The nanobody covered a mostly helical surface of its target, a bacterial four helix bundle protein, along with nearby loop residues from both ends of the chain. All structures and binding changes described here were computational predictions, not laboratory observations.

Target sequence: MYSLKWHKNLSEEKWFNRSRGQQVLMIANELNRAKNHIVTGRTDSVNECYERAFELTDLTSSDPKWRGKLKELRRFREVLAMQYTAEKKDIRMNTLLYIHLIRLSAEASRLLFPAKTIPK

Starting nanobody sequence: EVQLLESGGGEVQPGGSLRLSCAASGFTISDYVMSWYRQAPGKQREWVSTIFFDGDTYYAESVKGRFTISRDNAKNTLYLQMSSLRAEDTAVYYCAASLVFVWDRNLVYEGEYQYWGQGTLVTVKP

Predicted structure:
């Protein structure tokens, strides 16, 4: 027994009750934390952030709300795994993962920037 | 426009009570982890209490049993009921809001709050 190493006591009920945007923001924030650890050279801490992101991504992939975007979640996970296994963590790849994750949900963008003022 | 506005501060005798309010606009507080912090003159800002989206509450050891955090989602307002007040409770009290948290530790890192209020002063007379 192991498996939810980082999110002990996290139930499907609690996680699925969060909106798609809220789920994305929690995963994306692990990438923000990882960026800070990459900058300071704390590779073990970077890996811990990615492990937490994997756990939430896998749980999110089980949520029926994501049925129409499972390919996008799977691709995100695959690229995250490449970054996770790399000896040297590329900060640009970390930023790309963050940006693409946020773009999976317009709601995530609205929650981050509720007073958006800039037109296209 | 996003805003957190604290109120309810004032002067109180030792052993007295106050209720602080934090009215939020521009976002829905039930989507956020909401916290109270305080800062006494010349001291570092310290965490007081947090309420999570599901209603779970957490308190600093120094305020357990005396302070109660709550919210009214219909009024989009966070509260801190303070009782049995002591001189060391004298501080400016701030509310703060975060979309994110540290699940395994049931806390928000102080640098990860999205919004902070301007604070309300509580003075407990000697």
């Amino acid at each position: 027994m192991y498996s939810l190493k980082w999110h002990k006591n996290l139930s499907e009920e609690k996680w699925f009750n969060r909106s798609r945007g809220q789920q994305v923001l929690m995963i994306a924030n692990e990438l923000n934390r990882a960026k800070n650890h990459i900058v300071t050279g704390r590779t073990d801490s970077v890996n811990e952030c990615y492990e937490r992101a994997f756990e939430l991504t896998d749980l999110t992939s089980s949520d029926p709300k994501w049925r129409g975007k499972l390919k996008e979640l799977r691709r995100f996970r695959e690229v995250l795994a490449m970054q996770y296994t790399a000896e040297k963590k590329d900060i640009r790849m970390n930023t790309l993962l963050y940006i693409h994750l946020i773009r999976l949900s317009a709601e995530a963008s609205r929650l981050l920037f509720p007073a958006k003022t800039i037109p296209k | 426009e996003v805003q957190l506005l604290e109120s309810g501060g004032g002067e109180v005798q030792p052993g007295g009570s106050l209720r602080l309010s934090c009215a939020a606009s521009g976002f829905t507080i039930s989507d956020y982890v909401m916290s109270w912090y305080r800062q006494a003159p010349g001291k570092q800002r310290e965490w007081v209490s947090t309420i999570f989206f599901d209603g779970d509450t957490y308190y600093a050891e120094s305020v357990k049993g005396r302070f109660t955090i709550s919210r009214d989602n219909a009024k989009n307002t966070l509260y801190l009921q303070m009782s049995s007040l002591r001189a060391e409770d004298t501080a400016v009290y701030y509310c703060a809001a975060s979309l994110v948290f540290v699940w395994d530790r049931n806390l928000v890192y102080e640098g990860e709050y999205q919004y902070w209020g301007q604070g309300t002063l509580v003075t407990v007379k000697p």

Residues are numbered sequentially along each chain, not by an antibody scheme, and all mutations were in the binder. At the start, most contacts came from its third binding loop, CDR3, with others from Phe53 in CDR2 and Val2 in the framework.

## Variant 1: Phe52Asp and Trp103Tyr

With Phe52Asp in CDR2 and Trp103Tyr in CDR3, predicted binding improved greatly over the start. Phe52 had lacked a stable partner, whereas Asp52 formed a salt bridge with target Lys14. Tyr103 kept tryptophan's packing on target Leu10 and Lys14 and exchanged His7 for Trp15 and Met26.

Binder Asp54 and Asp56 also gained salt bridges to target Arg18 and Lys14, respectively, and binder Phe53 replaced Phe101 against target Met26. Charge pairing and a better-fitting ring may both have helped. This variant became the running best.

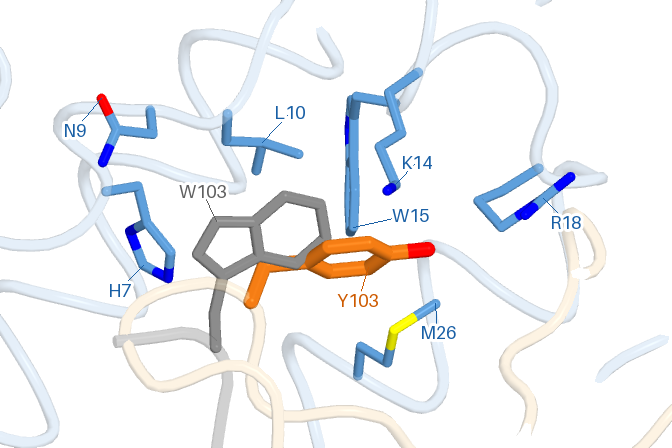
Trp103Tyr near target Leu10, Lys14, Trp15 and Met26, with the old side chain gray, the new one orange and target residues blue. Dashes in these pictures mark polar contacts in a single prediction; some don't hold up in repeat predictions, and the text doesn't count them.

## Variant 2: Tyr103Pro and Asp104Glu

Compared with the running best, the binder carrying Tyr103Pro and Asp104Glu in CDR3 showed a large loss of predicted affinity. Proline touched target His7 but gave up tyrosine's packing on Lys14 and Trp15. Glu104 left target Trp6 and bonded with His7 and Arg52, but approached the like-charged Glu30. Ring loss, a constrained backbone or repulsion could each have contributed.

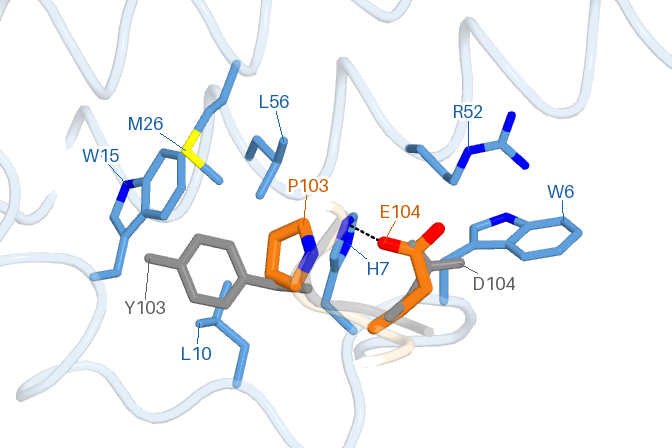
Tyr103Pro and Asp104Glu near target Trp6, His7, Trp15 and Arg52.

## Variant 3: Leu99Ile and Glu112Asp

With Leu99Ile and Glu112Asp in CDR3, the binder was predicted to fall far short of the running best. Ile99 retained leucine's hydrophobic partners, target Leu25, Leu111 and Leu112. Asp112 kept the hydrogen bond to target Asn29 and the salt bridge to Arg33 but no longer packed against that arginine, and binder Asp104 lost target Trp6 and His7. Altered branching or shorter reach may have strained the loop.

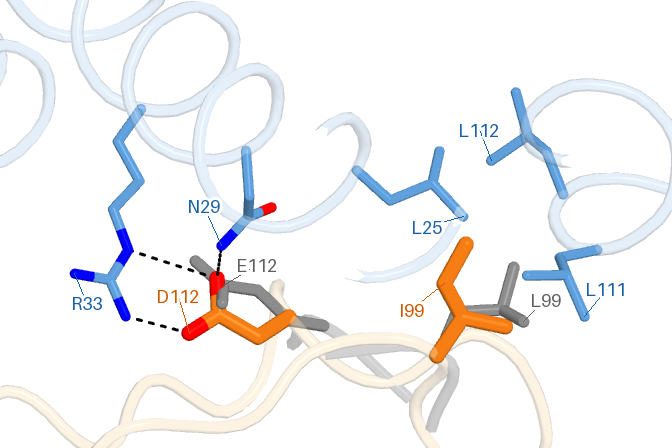
Leu99Ile and Glu112Asp near target Leu25, Asn29, Arg33 and Leu111.

## Variant 4: Glu112His

With Glu112His alone, modelled binding deteriorated sharply relative to the running best. Histidine only grazed target Asn29 and lost Arg33. The binder shifted, breaking the salt bridges from its Asp52 and Asp54, which suggested that glutamate had helped hold the whole nanobody in position.

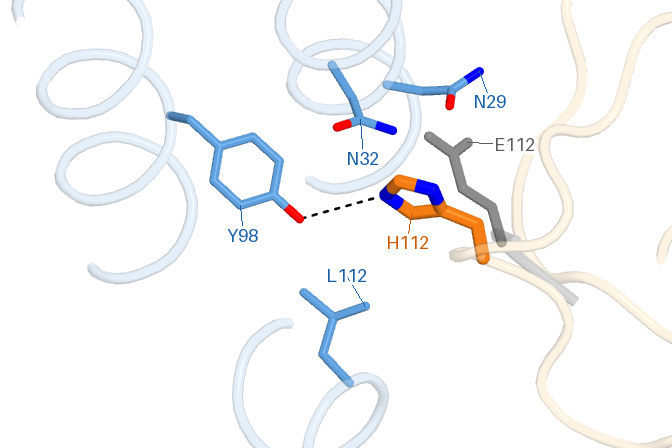
Glu112His near target Asn29, Asn32, Tyr98 and Leu112, with the old binder laid onto the new pose.

## Variant 5: Val33Ala and Val100Gly

Val33Ala in CDR1 and Val100Gly in CDR3 brought a large loss of computed affinity against the running best. Binder position 33 had no lasting contact in either form. Val100 had rested against target Met26 and Asn29, whereas glycine hardly reached the surface, and the nanobody docked differently. Lost packing was a plausible cause, though Val33 might have supported the loops internally.

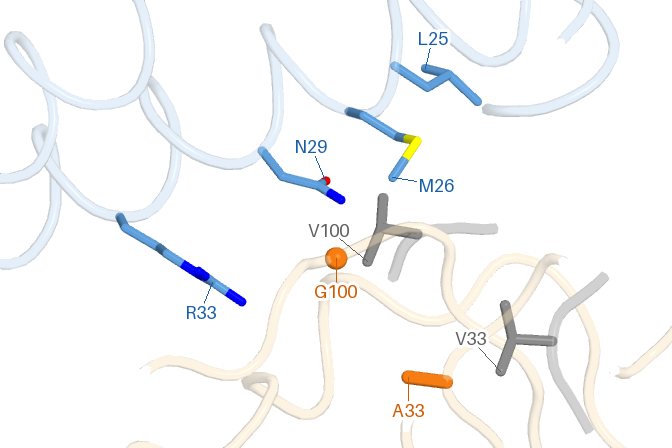
Val100Gly and Val33Ala, shown with target Leu25, Met26, Asn29 and Arg33.

## Variant 6: Tyr32Met and Gly111Glu

Carrying Tyr32Met in CDR1 and Gly111Glu in CDR3, the binder outperformed the running best in the prediction. Tyr32 had only brushed target Leu111, and neither new residue made a steady contact, so the contacts did not explain the gain. Both mutations were carried forward.

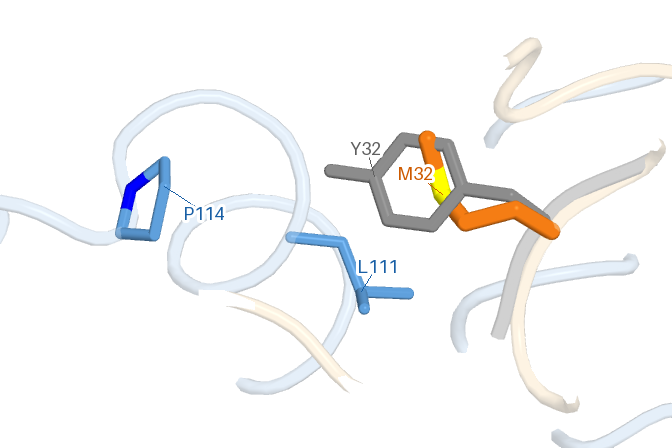
Tyr32Met, shown with target Leu111 and Pro114.

## Variant 7: Val100Phe

With Val100Phe, predicted binding stayed about level with the running best. Phenylalanine kept target Leu25 and Asn29 but lost Met26, while binder Arg105 approached the similarly positive target Arg52. The site apparently accommodated a larger hydrophobic group without benefiting, and valine was retained.

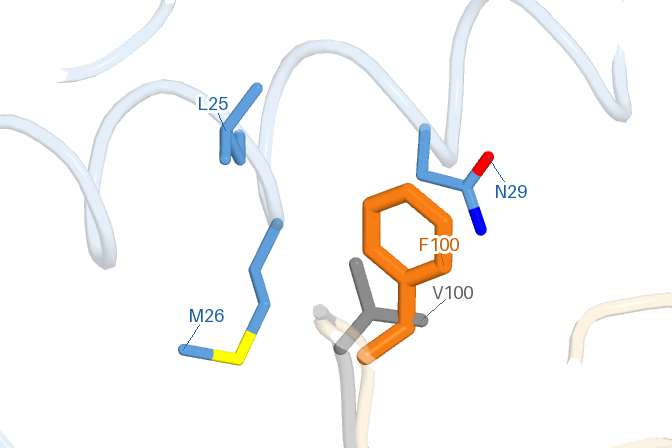
Val100Phe near target Leu25, Met26 and Asn29.

## Variant 8: Asp31Ser and Tyr103His

The binder carrying Asp31Ser in CDR1 and Tyr103His showed far lower predicted affinity than the running best. It could not be placed reliably, so its new contacts were unknown. Asp31 had scarcely met target Gln22, whereas Tyr103 had nestled among target Leu10, Lys14, Trp15 and Met26, making the smaller, more polar histidine the likelier cause.

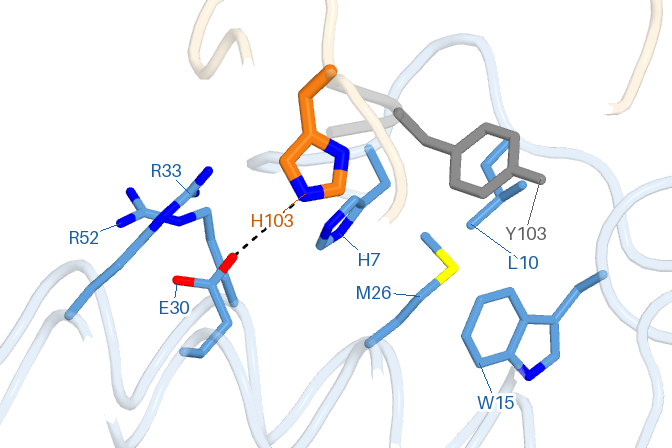
Tyr103His, shown with target His7, Leu10, Trp15 and Met26.

## Variant 9: Val100Phe and Glu112Asp

With Val100Phe and Glu112Asp, the modelled binder greatly underperformed the running best. Phe100 again lost target Met26, and Asp112 again kept its polar bonds but stopped packing against target Arg33. New salt bridges from binder Asp104 and Glu111 did not compensate. Because Val100Phe alone had been roughly neutral, the result pointed to aspartate, which has glutamate's charge but is one carbon shorter.

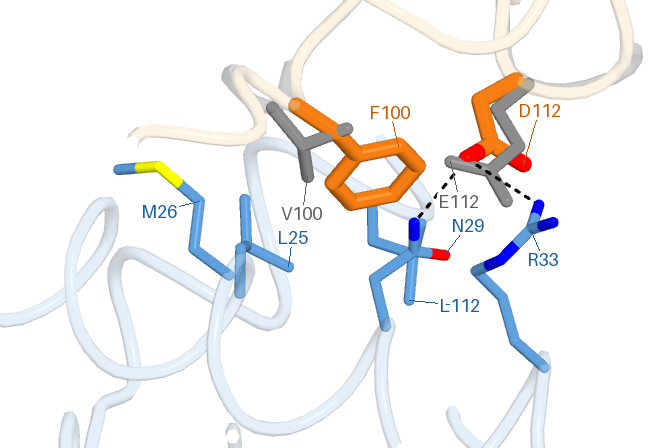
Val100Phe and Glu112Asp near target Leu25, Met26, Asn29 and Arg33.

## Variant 10: Val102Ser

With Val102Ser in CDR3, computed binding improved relative to the running best. Valine had only skimmed target Arg33, whereas serine formed a hydrogen bond with it. A small hydroxyl-bearing side chain probably suited this charged neighbor better than a hydrocarbon did. This variant became the running best.

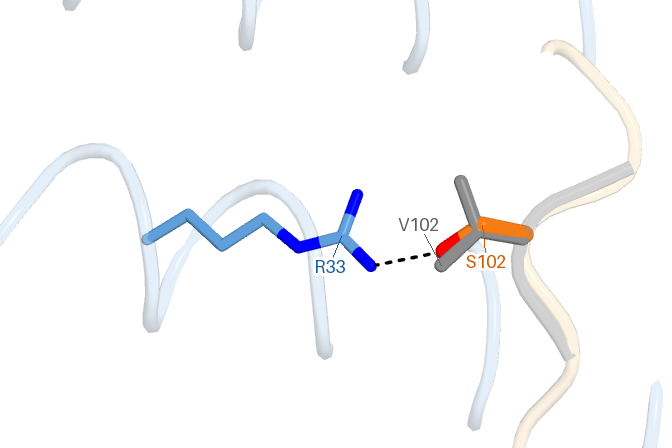
Val102Ser beside target Arg33.

## Variant 11: Asp31Ser and Tyr109Trp

Asp31Ser together with Tyr109Trp in CDR3 left predicted affinity close to that of the running best. Ser31 kept a glancing contact with target Gln22 and lost one with Leu111. Trp109 touched target Arg33 only lightly where tyrosine had packed against it. Both positions seemed tolerant, unless opposing effects cancelled, and neither mutation was kept.

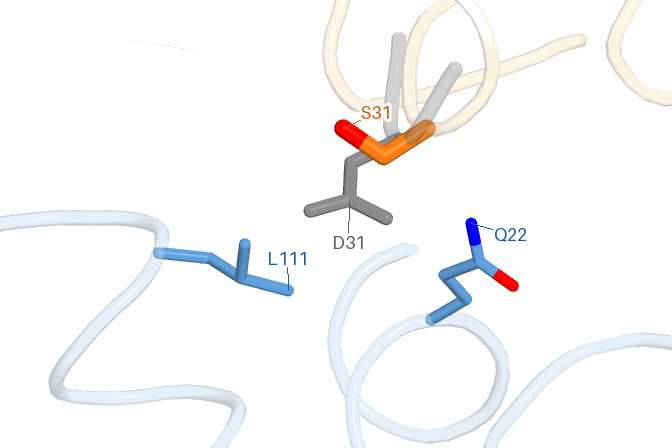
Asp31Ser near target Gln22 and Leu111.

## Variant 12: Phe101Tyr and Tyr103Gly

With Phe101Tyr and Tyr103Gly in CDR3, the binder was predicted to trail the running best by a wide margin. Tyr101 lay more firmly on target Met26, but Gly103 lost all of tyrosine's packing and its hydrogen bond to target Arg18. The pose shifted, and binder Val100 and Asp104 lost contacts too, consistent with the ring at 103 anchoring the loop.

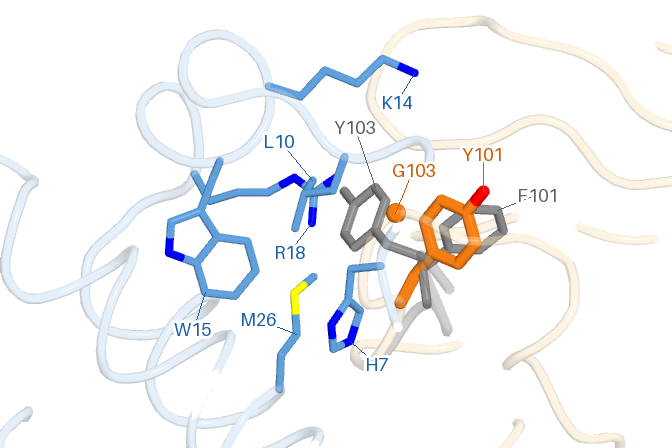
Tyr103Gly and Phe101Tyr near target Leu10, Trp15, Arg18 and Met26.

## Variant 13: Val100Phe and Ser102Tyr

With Val100Phe and Ser102Tyr, predicted binding deteriorated relative to the running best. Phe100 once more lost target Met26. Tyr102 traded serine's hydrogen bond to target Arg33 for one to Asn29 and leaned on Arg33 and Arg52, while binder Tyr109 lost its packing on Arg33. Since Val100Phe had been tolerated earlier, bulk at 102 was the likelier problem.

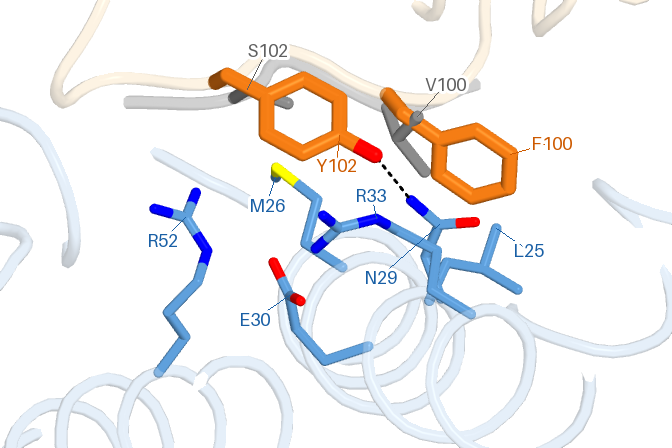
Val100Phe and Ser102Tyr near target Met26, Asn29, Arg33 and Arg52.

## Variant 14: Asp54Tyr and Val100Leu

Against the running best, the binder carrying Asp54Tyr in CDR2 and Val100Leu showed a large drop in expected affinity. No dependable arrangement of the complex emerged. Tyrosine could not reproduce aspartate's salt bridge with target Arg18, and leucine may have fitted valine's site poorly, but their effects could not be separated.

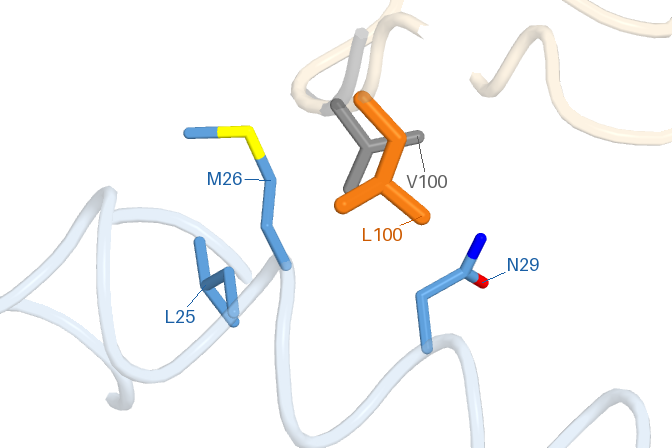
Val100Leu near target Leu25, Met26 and Asn29, with the variant laid onto the earlier design's pose.

## Variant 15: Asp54Tyr and Val100Ser

With Asp54Tyr and Val100Ser, the binder performed far below the running best in the prediction. Tyr54 replaced the salt bridge with packing on target Lys14 and Arg18 and a hydrogen bond to the Lys14 backbone, while binder Tyr103 lost both residues and target Trp15. Ser100 hydrogen-bonded to target Asn29 but abandoned Leu25 and Met26. Lost charge pairing, competing tyrosines and reduced hydrophobic contact were all possible causes.

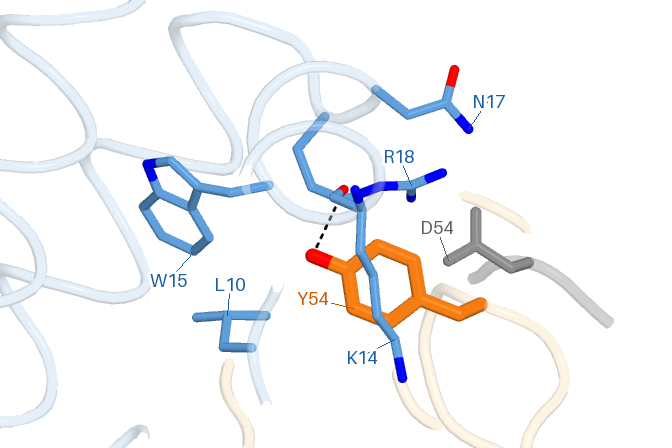
Asp54Tyr near target Lys14, Trp15, Asn17 and Arg18.

## Variant 16: Asp31Asn

With Asp31Asn, modelled binding remained essentially that of the running best. Asparagine still grazed target Gln22 and lost a faint contact with Leu111. Charge appeared to matter little at this peripheral position, and aspartate stayed.

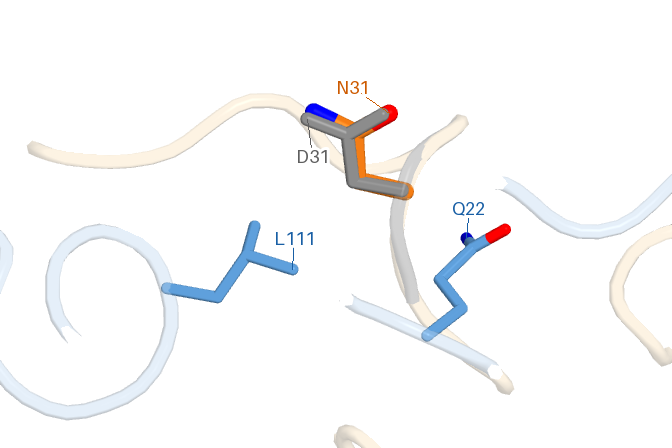
Asp31Asn near target Gln22 and Leu111.

## The best design and what the predictions favored

Variant 10 was the best overall, with far better predicted binding than the start. It carried Tyr32Met, Phe52Asp, Val102Ser, Trp103Tyr and Gly111Glu, and its interface was modelled with confidence.

Final sequence: EVQLLESGGGEVQPGGSLRLSCAASGFTISDMVMSWYRQAPGKQREWVSTIDFDGDTYYAESVKGRFTISRDNAKNTLYLQMSSLRAEDTAVYYCAASLVFSYDRNLVYEEEYQYWGQGTLVTVKP

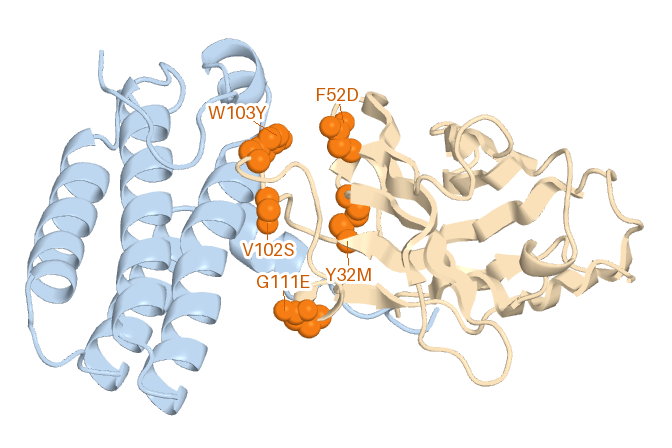
The final complex, with the target pale blue, the binder pale orange and side chains that differ from the start as orange spheres.

The predictions favored a binder that covered the target's hydrophobic patches and met its basic residues with acidic or polar partners. In CDR3, that meant tyrosine at 103 against target Leu10, Lys14, Trp15 and Met26, leucine at 99 against target Leu25, Leu111 and Leu112, and a hydrophobic residue at 100, where valine sufficed. Around target Arg33, they favored the full reach of binder Glu112 and a small hydrogen-bonding serine at 102. In CDR2, acidic Asp54 and Asp56 paired with target Arg18 and Lys14, although the earlier salt bridge from Asp52 was absent from the final model.

Binder positions 31 and 109 appeared more forgiving. The changes to avoid, mostly inferred from paired mutations, were replacing Tyr103 with smaller residues, shortening or neutralizing Glu112, putting glycine or serine at 100, and placing a bulky ring at 54 or 102.